Designing a minibinder against a Chloroflexota response regulatory domain

The target was a response regulatory domain-containing protein from Chloroflexota.

Target sequence: MPICKLGEESNVQSDKPKKVLIIDDDLALCEALKLILEPKEFTVASASNGQDGIQLCREWQPDIVVLDLLMPGMDGWDVAARIRSFSEVPIIVLSAVSKPELIAKALDQGIDEYLIKPVPGSVLAAHLKRLTRRSHTPAPNP

Starting binder: QRERRREERKREVDRIIREGERVVRRIERSRGKYDRLYLEALEVLAEKLESMRSDPRARRFLEKLERLIRRLERQMRRERQ

All the structures and binding effects described here came from computational prediction, not from laboratory measurement.

We began with glutamine in place of the binder's Glu19, a first-helix residue that lay against the target's Leu35 and near the like-charged Glu38. The predicted effect on binding was neutral, so the starting design remained the baseline, our best so far. Gln19 touched Glu31 and Leu35, but removing the charge apparently bought little.

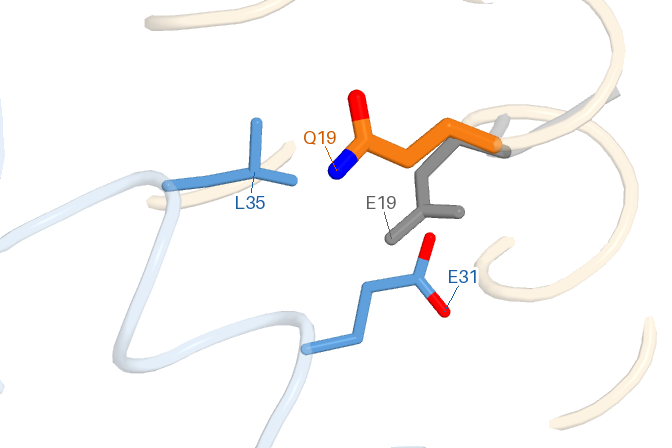
Glutamine in place of Glu19 near target Glu31 and Leu35, with the old side chain gray, the new one orange and target residues blue. Only one of the repeated predictions is pictured each time, with dashes for its possible hydrogen bonds; some don't hold up in repeat predictions, and the text doesn't count them.

Next came methionine in place of Leu37, which reached from the binder's second helix to the target's Leu29, Leu33 and Ile36. The short version: likely better binding, and a new baseline. Met37 gave up Ile36 but reached Pro118 and Val119, suggesting that a longer, flexible chain suited this hydrophobic surface.

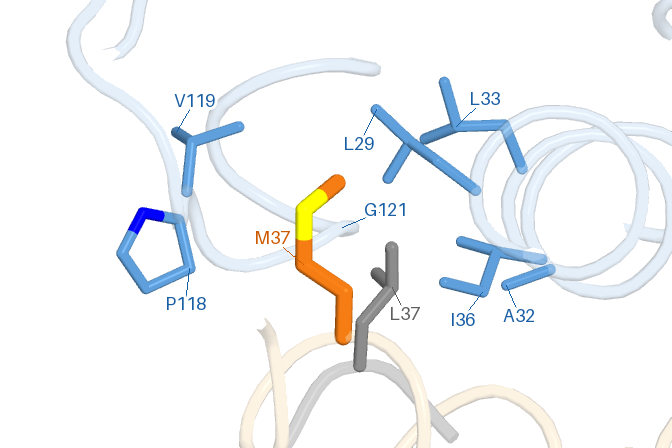
Methionine in place of Leu37, with target Leu29, Leu33, Ile36, Pro118 and Val119.

Step three paired leucine in place of Tyr34, a loop residue then touching the target's Lys117 and Pro118, with valine in place of Ala41, which faced Ala32, Leu35 and Ile36. Predicted binding afterward was far weaker. No reliable bound arrangement emerged. Valine may have crowded the target's helix, though either substitution could have been responsible.

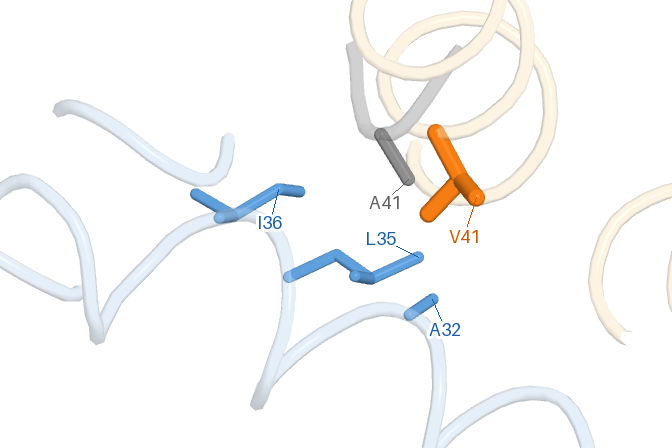
Valine in place of Ala41, with target Ala32, Leu35 and Ile36.

We then tried leucine in place of Glu40, a second-helix residue that rested on the target's Ile36 and hydrogen-bonded to the backbone of Gly121. Compared with the baseline, this binder showed a large loss of predicted affinity. It could not be placed with confidence, perhaps because leucine cannot make that hydrogen bond.

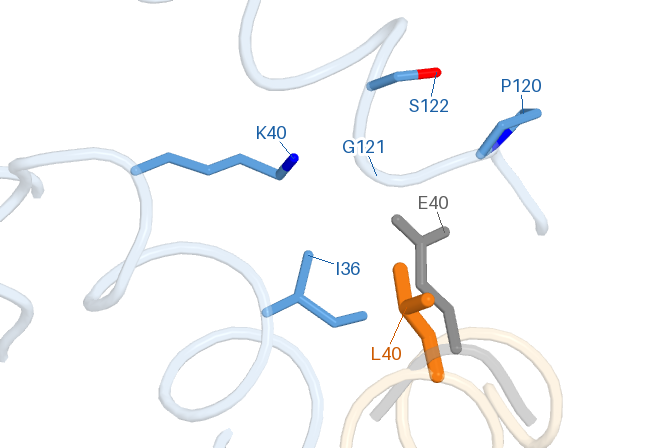
Leucine in place of Glu40, overlaid on the earlier pose beside target Ile36 and Gly121.

Glycine in place of Ala41, the residue facing the target's Ala32, Leu35 and Ile36, was worth a look because it improved predicted binding. It became the baseline. Gly41 only grazed those residues, but the binder's Ile27 now met target Ala28, and its Tyr38 hydrogen-bonded to Asp26. Losing a methyl group may have let the helices settle together more comfortably.

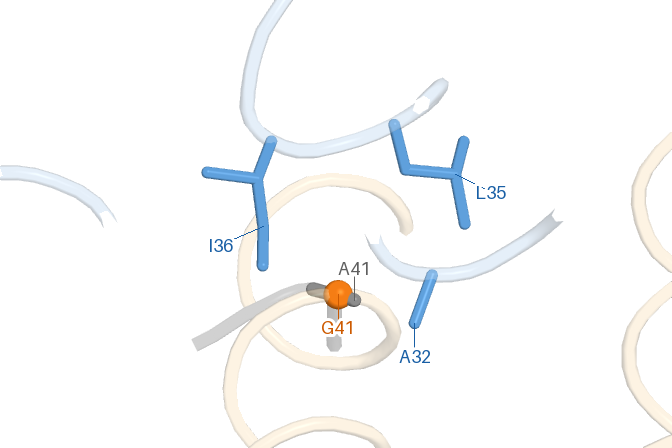
Glycine in place of Ala41, with target Ala32, Leu35 and Ile36.

As for tyrosine in place of Glu40, still against the target's Ile36 and Gly121, the binder ended up binding far worse in the prediction. There was no convincing pose. Tyrosine can hydrogen-bond, but its bulky ring probably could not put the hydroxyl where the carboxylate had been.

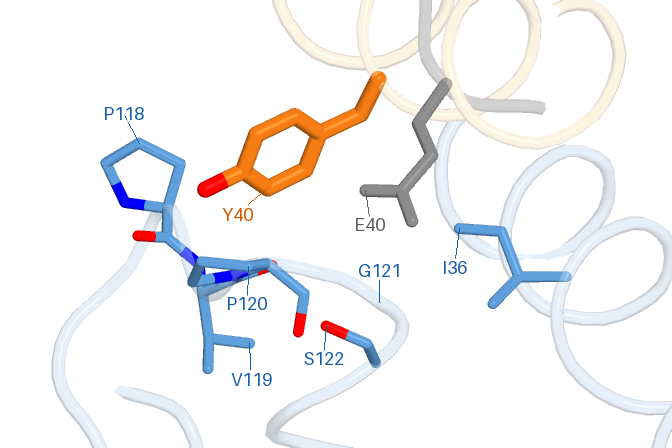
Tyrosine in place of Glu40, with target Ile36, Pro120 and Gly121.

Step seven put glutamine in place of Arg22, which formed a salt bridge from the first helix to the target's Glu31. The computed effect was neutral, and we kept the arginine. Gln22 made no lasting contact, so the bridge seemed dispensable, as solvent-exposed ones often are.

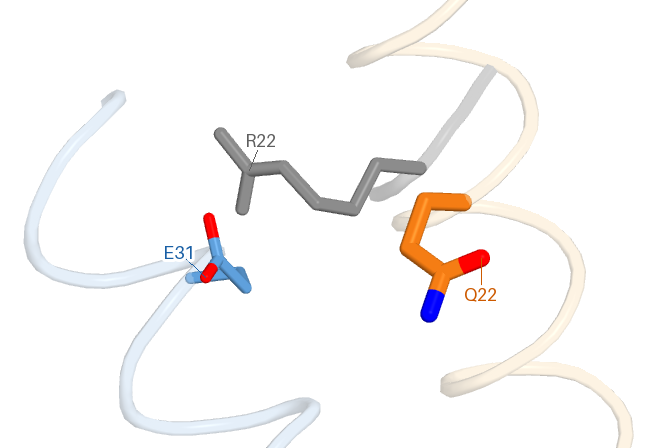
Glutamine in place of Arg22, with target Glu31.

Then came alanine in place of Glu40, the partner of the target's Ile36 and Gly121. The short version: likely much worse binding. Again the pose was uncertain. Since a small side chain fared like the bulky ones, the missing carboxylate and its backbone hydrogen bond offered a better explanation than crowding.

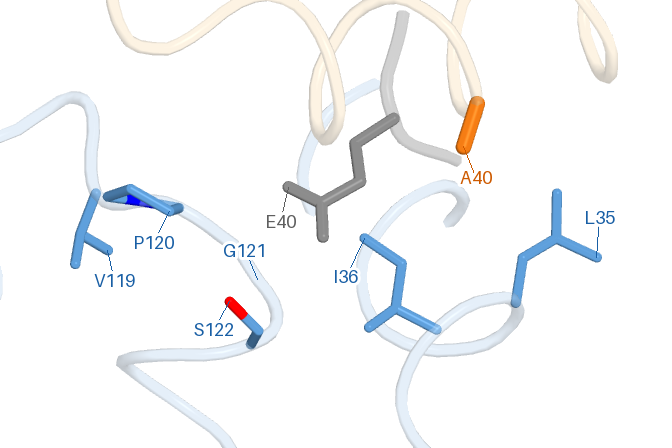
Alanine in place of Glu40, with target Ile36, Pro120 and Gly121.

Step nine put glutamine in place of Ile27, a first-helix residue touching the target's Ala28. Binding afterward was predicted to be far weaker. Gln27 hardly reached Ala28, and the binder's Tyr38 and Val44 lost their packing against Asp26 and Leu35, respectively. Isoleucine's hydrophobic bulk may have helped position both binder helices.

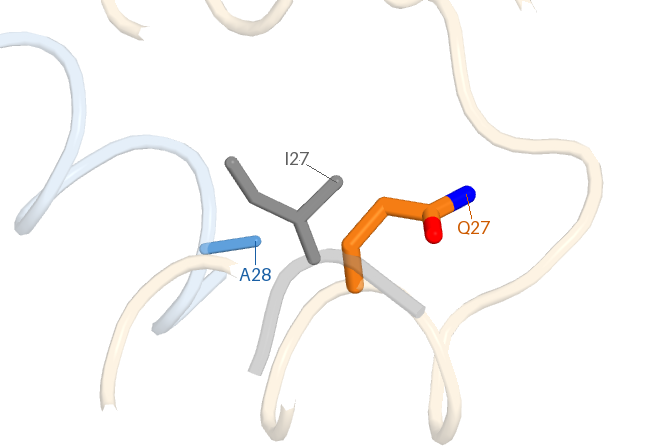
Glutamine in place of Ile27, with target Ala28.

Step ten combined glutamine in place of Glu19, leucine in place of Val23, lysine in place of Gly32 and alanine in place of Arg36. Glu19 and the loop's Gly32 then had no steady contacts, Val23 touched the target's Glu31 and Leu35, and Arg36 touched Pro118. Against the baseline, this binder showed a gain in predicted affinity, and all four substitutions were carried forward.

Leu23 spread across the target's Ala28, Glu31, Ala32 and Leu35, Gln19 met Leu35, and Ala36 kept Pro118, while Lys32 sat near the like-charged Lys117. Fuller hydrophobic coverage was a plausible reason, but no single substitution could be credited.

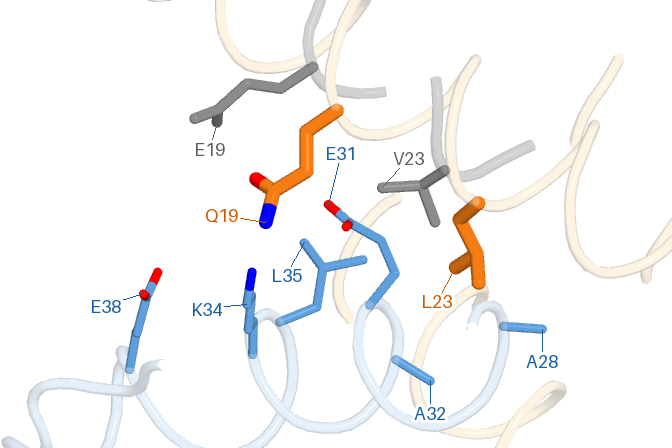
Leucine in place of Val23 and glutamine in place of Glu19, with target Ala28, Glu31, Ala32 and Leu35.

Next we paired isoleucine in place of Ala36, which touched the target's Pro118, with lysine in place of Tyr38, which hydrogen-bonded to Asp26 and lay over Ala28 and Leu29. The pair was worth a look because it impaired predicted binding. Ile36 merely brushed Pro118, Val119 and Pro120, while Lys38 kept Ala28 and Leu29 and formed a salt bridge with Asp26. That bridge may have been a poor trade for the ring, although the isoleucine could also have contributed.

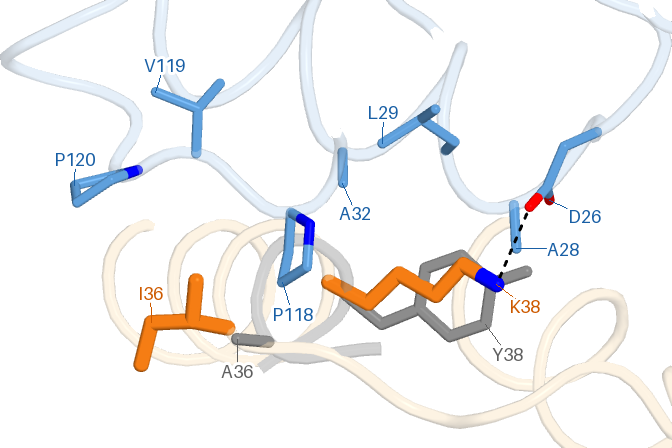
Lysine in place of Tyr38 and isoleucine in place of Ala36, with target Asp26, Ala28, Leu29 and Pro118.

As for methionine alone in place of Tyr38, over the target's Asp26, Ala28 and Leu29, the binder ended up with worse modelled binding. Met38 retained Ala28 and Leu29 but lost Asp26, suggesting that hydrophobic contact was only part of tyrosine's job.

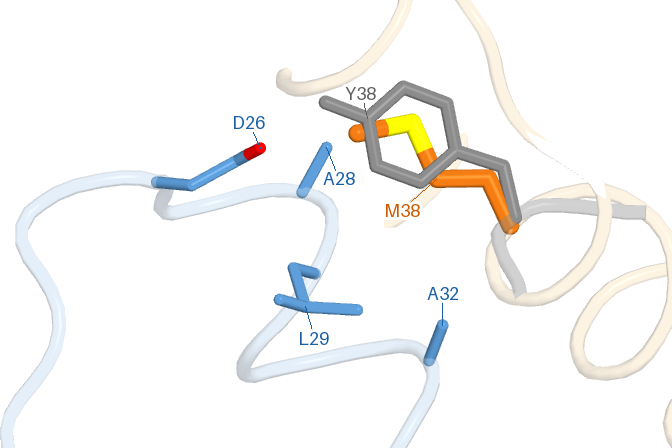
Methionine in place of Tyr38, with target Asp26, Ala28, Leu29 and Ala32.

Step thirteen put asparagine in place of Tyr34 in the loop and leucine in place of Phe61 in the third helix. Neither old residue was steadily touching the target by then. The predicted effect was favorable, and both joined the baseline. Asn34 hydrogen-bonded to target Asp26, the binder's Lys32 traded its proximity to Lys117 for a salt bridge with Asp25, and its Lys48 met Leu35. The loop seemed better matched to these acidic residues, though Leu61, still without target contact, might have helped indirectly.

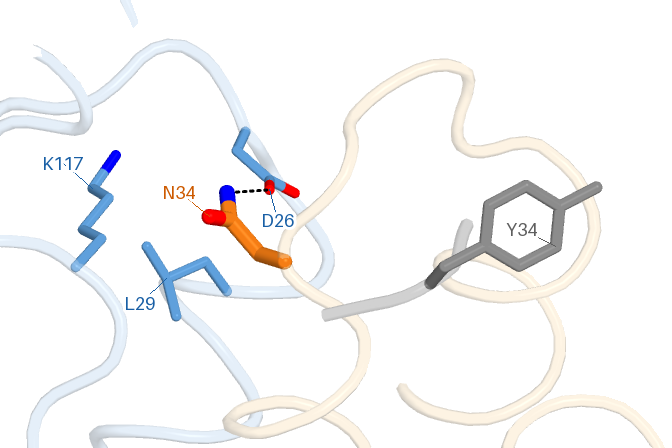
Asparagine in place of Tyr34, with target Asp26, Leu29 and Lys117.

We moved to alanine in place of Arg26, which touched the target's Leu27 and Ala28 and formed a salt bridge with Glu31. The short version: likely no change, so the arginine stayed. Ala26 preserved the packing, and the binder's Gln19 gained a hydrogen bond to Glu38. Once more, a bridge to Glu31 looked expendable.

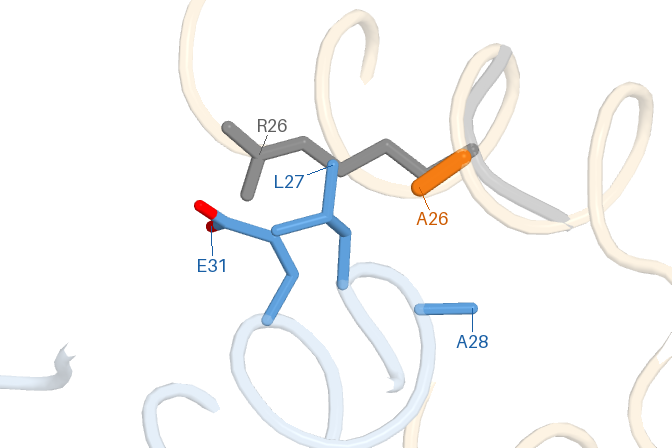
Alanine in place of Arg26, with target Leu27, Ala28 and Glu31.

Methionine in place of Tyr38 returned on this newer baseline, where the tyrosine still engaged the target's Asp26, Ala28 and Leu29. Predicted binding was again weaker. Met38 held only Ala28, and although the binder's Asn34 picked up Leu29, that apparently did not make up for the lost ring and hydroxyl.

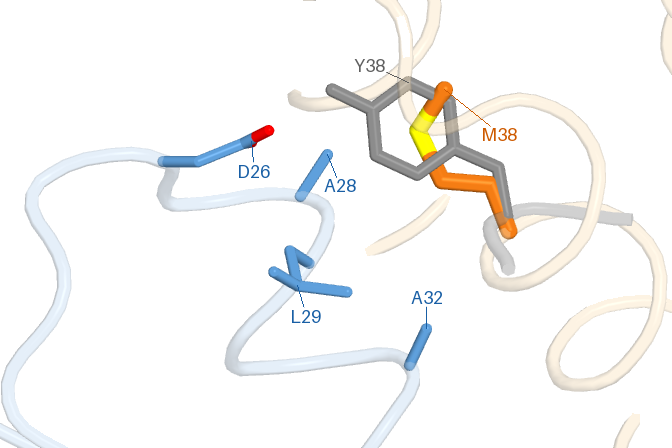
Methionine in place of Tyr38, with target Asp26, Ala28 and Leu29.

Step sixteen combined arginine in place of Gln19, asparagine in place of Leu23, isoleucine in place of Met37 and phenylalanine in place of Tyr38. On the target, Gln19 had touched Leu35; Leu23, Glu31 and Ala32; Met37, Leu29, Lys117 and Pro118; and Tyr38, Asp26, Ala28 and Leu29. Compared with the baseline, this binder showed a large loss of predicted affinity.

Arg19 formed salt bridges with Glu31 and Glu38, but Asn23 lost Ala32, Ile37 swapped Lys117 and Pro118 for Leu33 and Val119, and Phe38 lost Asp26. The new charge pairs seemingly could not offset altered packing and a missing hydrogen bond, though the blame could not be divided.

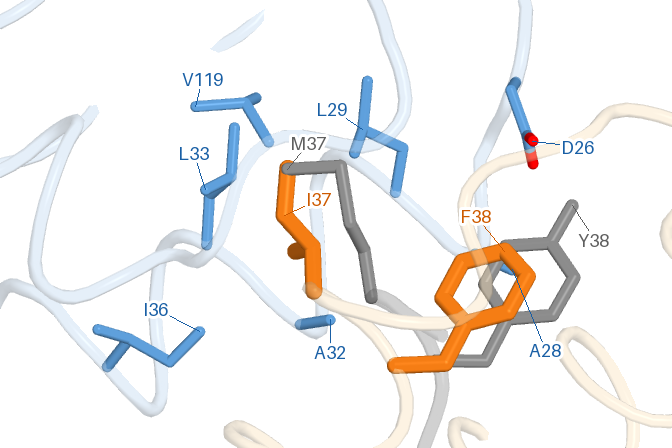
Isoleucine in place of Met37 and phenylalanine in place of Tyr38, with target Asp26, Leu29, Leu33 and Val119.

Methionine in place of Arg4, an early first-helix residue with no steady target contact, was worth a look because it did not move predicted binding. Met4 also stayed clear of the target, which probably explained the indifference, and it was not kept.

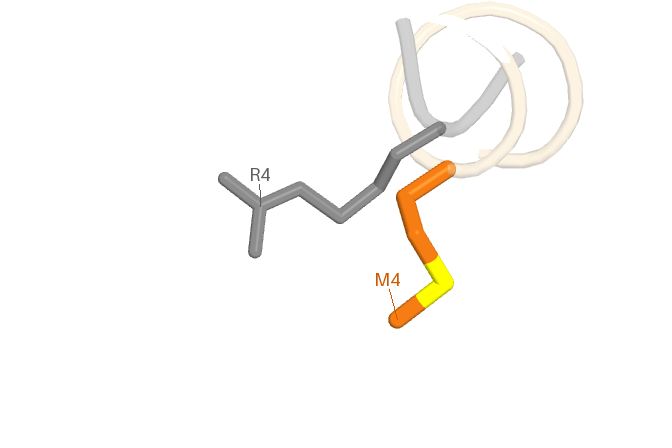
Methionine in place of Arg4, with no target residue near enough to draw.

The best design was therefore the one from step thirteen, carrying Gln19, Leu23, Lys32, Asn34, Ala36, Met37, Gly41 and Leu61. Its modelled interface was confident, and its predicted binding was far better than at the start.

Final binder: QRERRREERKREVDRIIRQGERLVRRIERSRKKNDAMYLEGLEVLAEKLESMRSDPRARRLLEKLERLIRRLERQMRRERQ

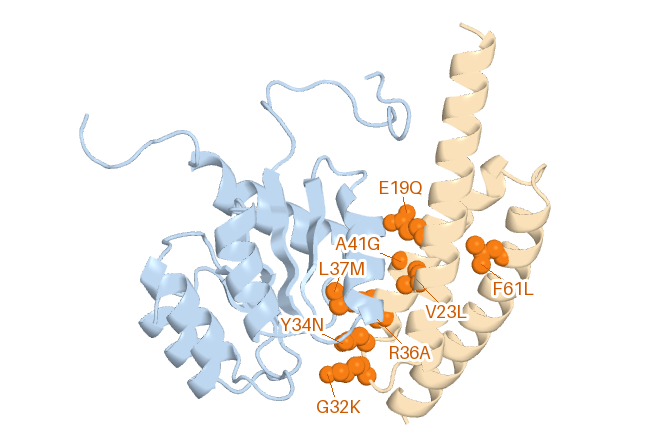
The final complex, with the target pale blue, the binder pale orange and side chains that differ from the start as orange spheres.

So what did this target want? The predictions favored hydrophobic coverage of its helix from Ala28 to Ile36 and of the neighboring Pro118, with precise polar contacts at the edges. On the binder, that meant glutamate at 40 for the Gly121 backbone, tyrosine at 38 for Asp26, flexible methionine at 37, hydrophobic isoleucine at 27 and tiny glycine at 41. Leucine at 23, and lysine at 32 and asparagine at 34 facing the target's Asp25 and Asp26, had support only in combination with other substitutions.

The predictions argued against replacing the binder's Glu40 or Tyr38, making position 27 polar and, less certainly, enlarging position 41. They also gave little reason to chase salt bridges to the target's Glu31, since either could be removed singly with little computed effect.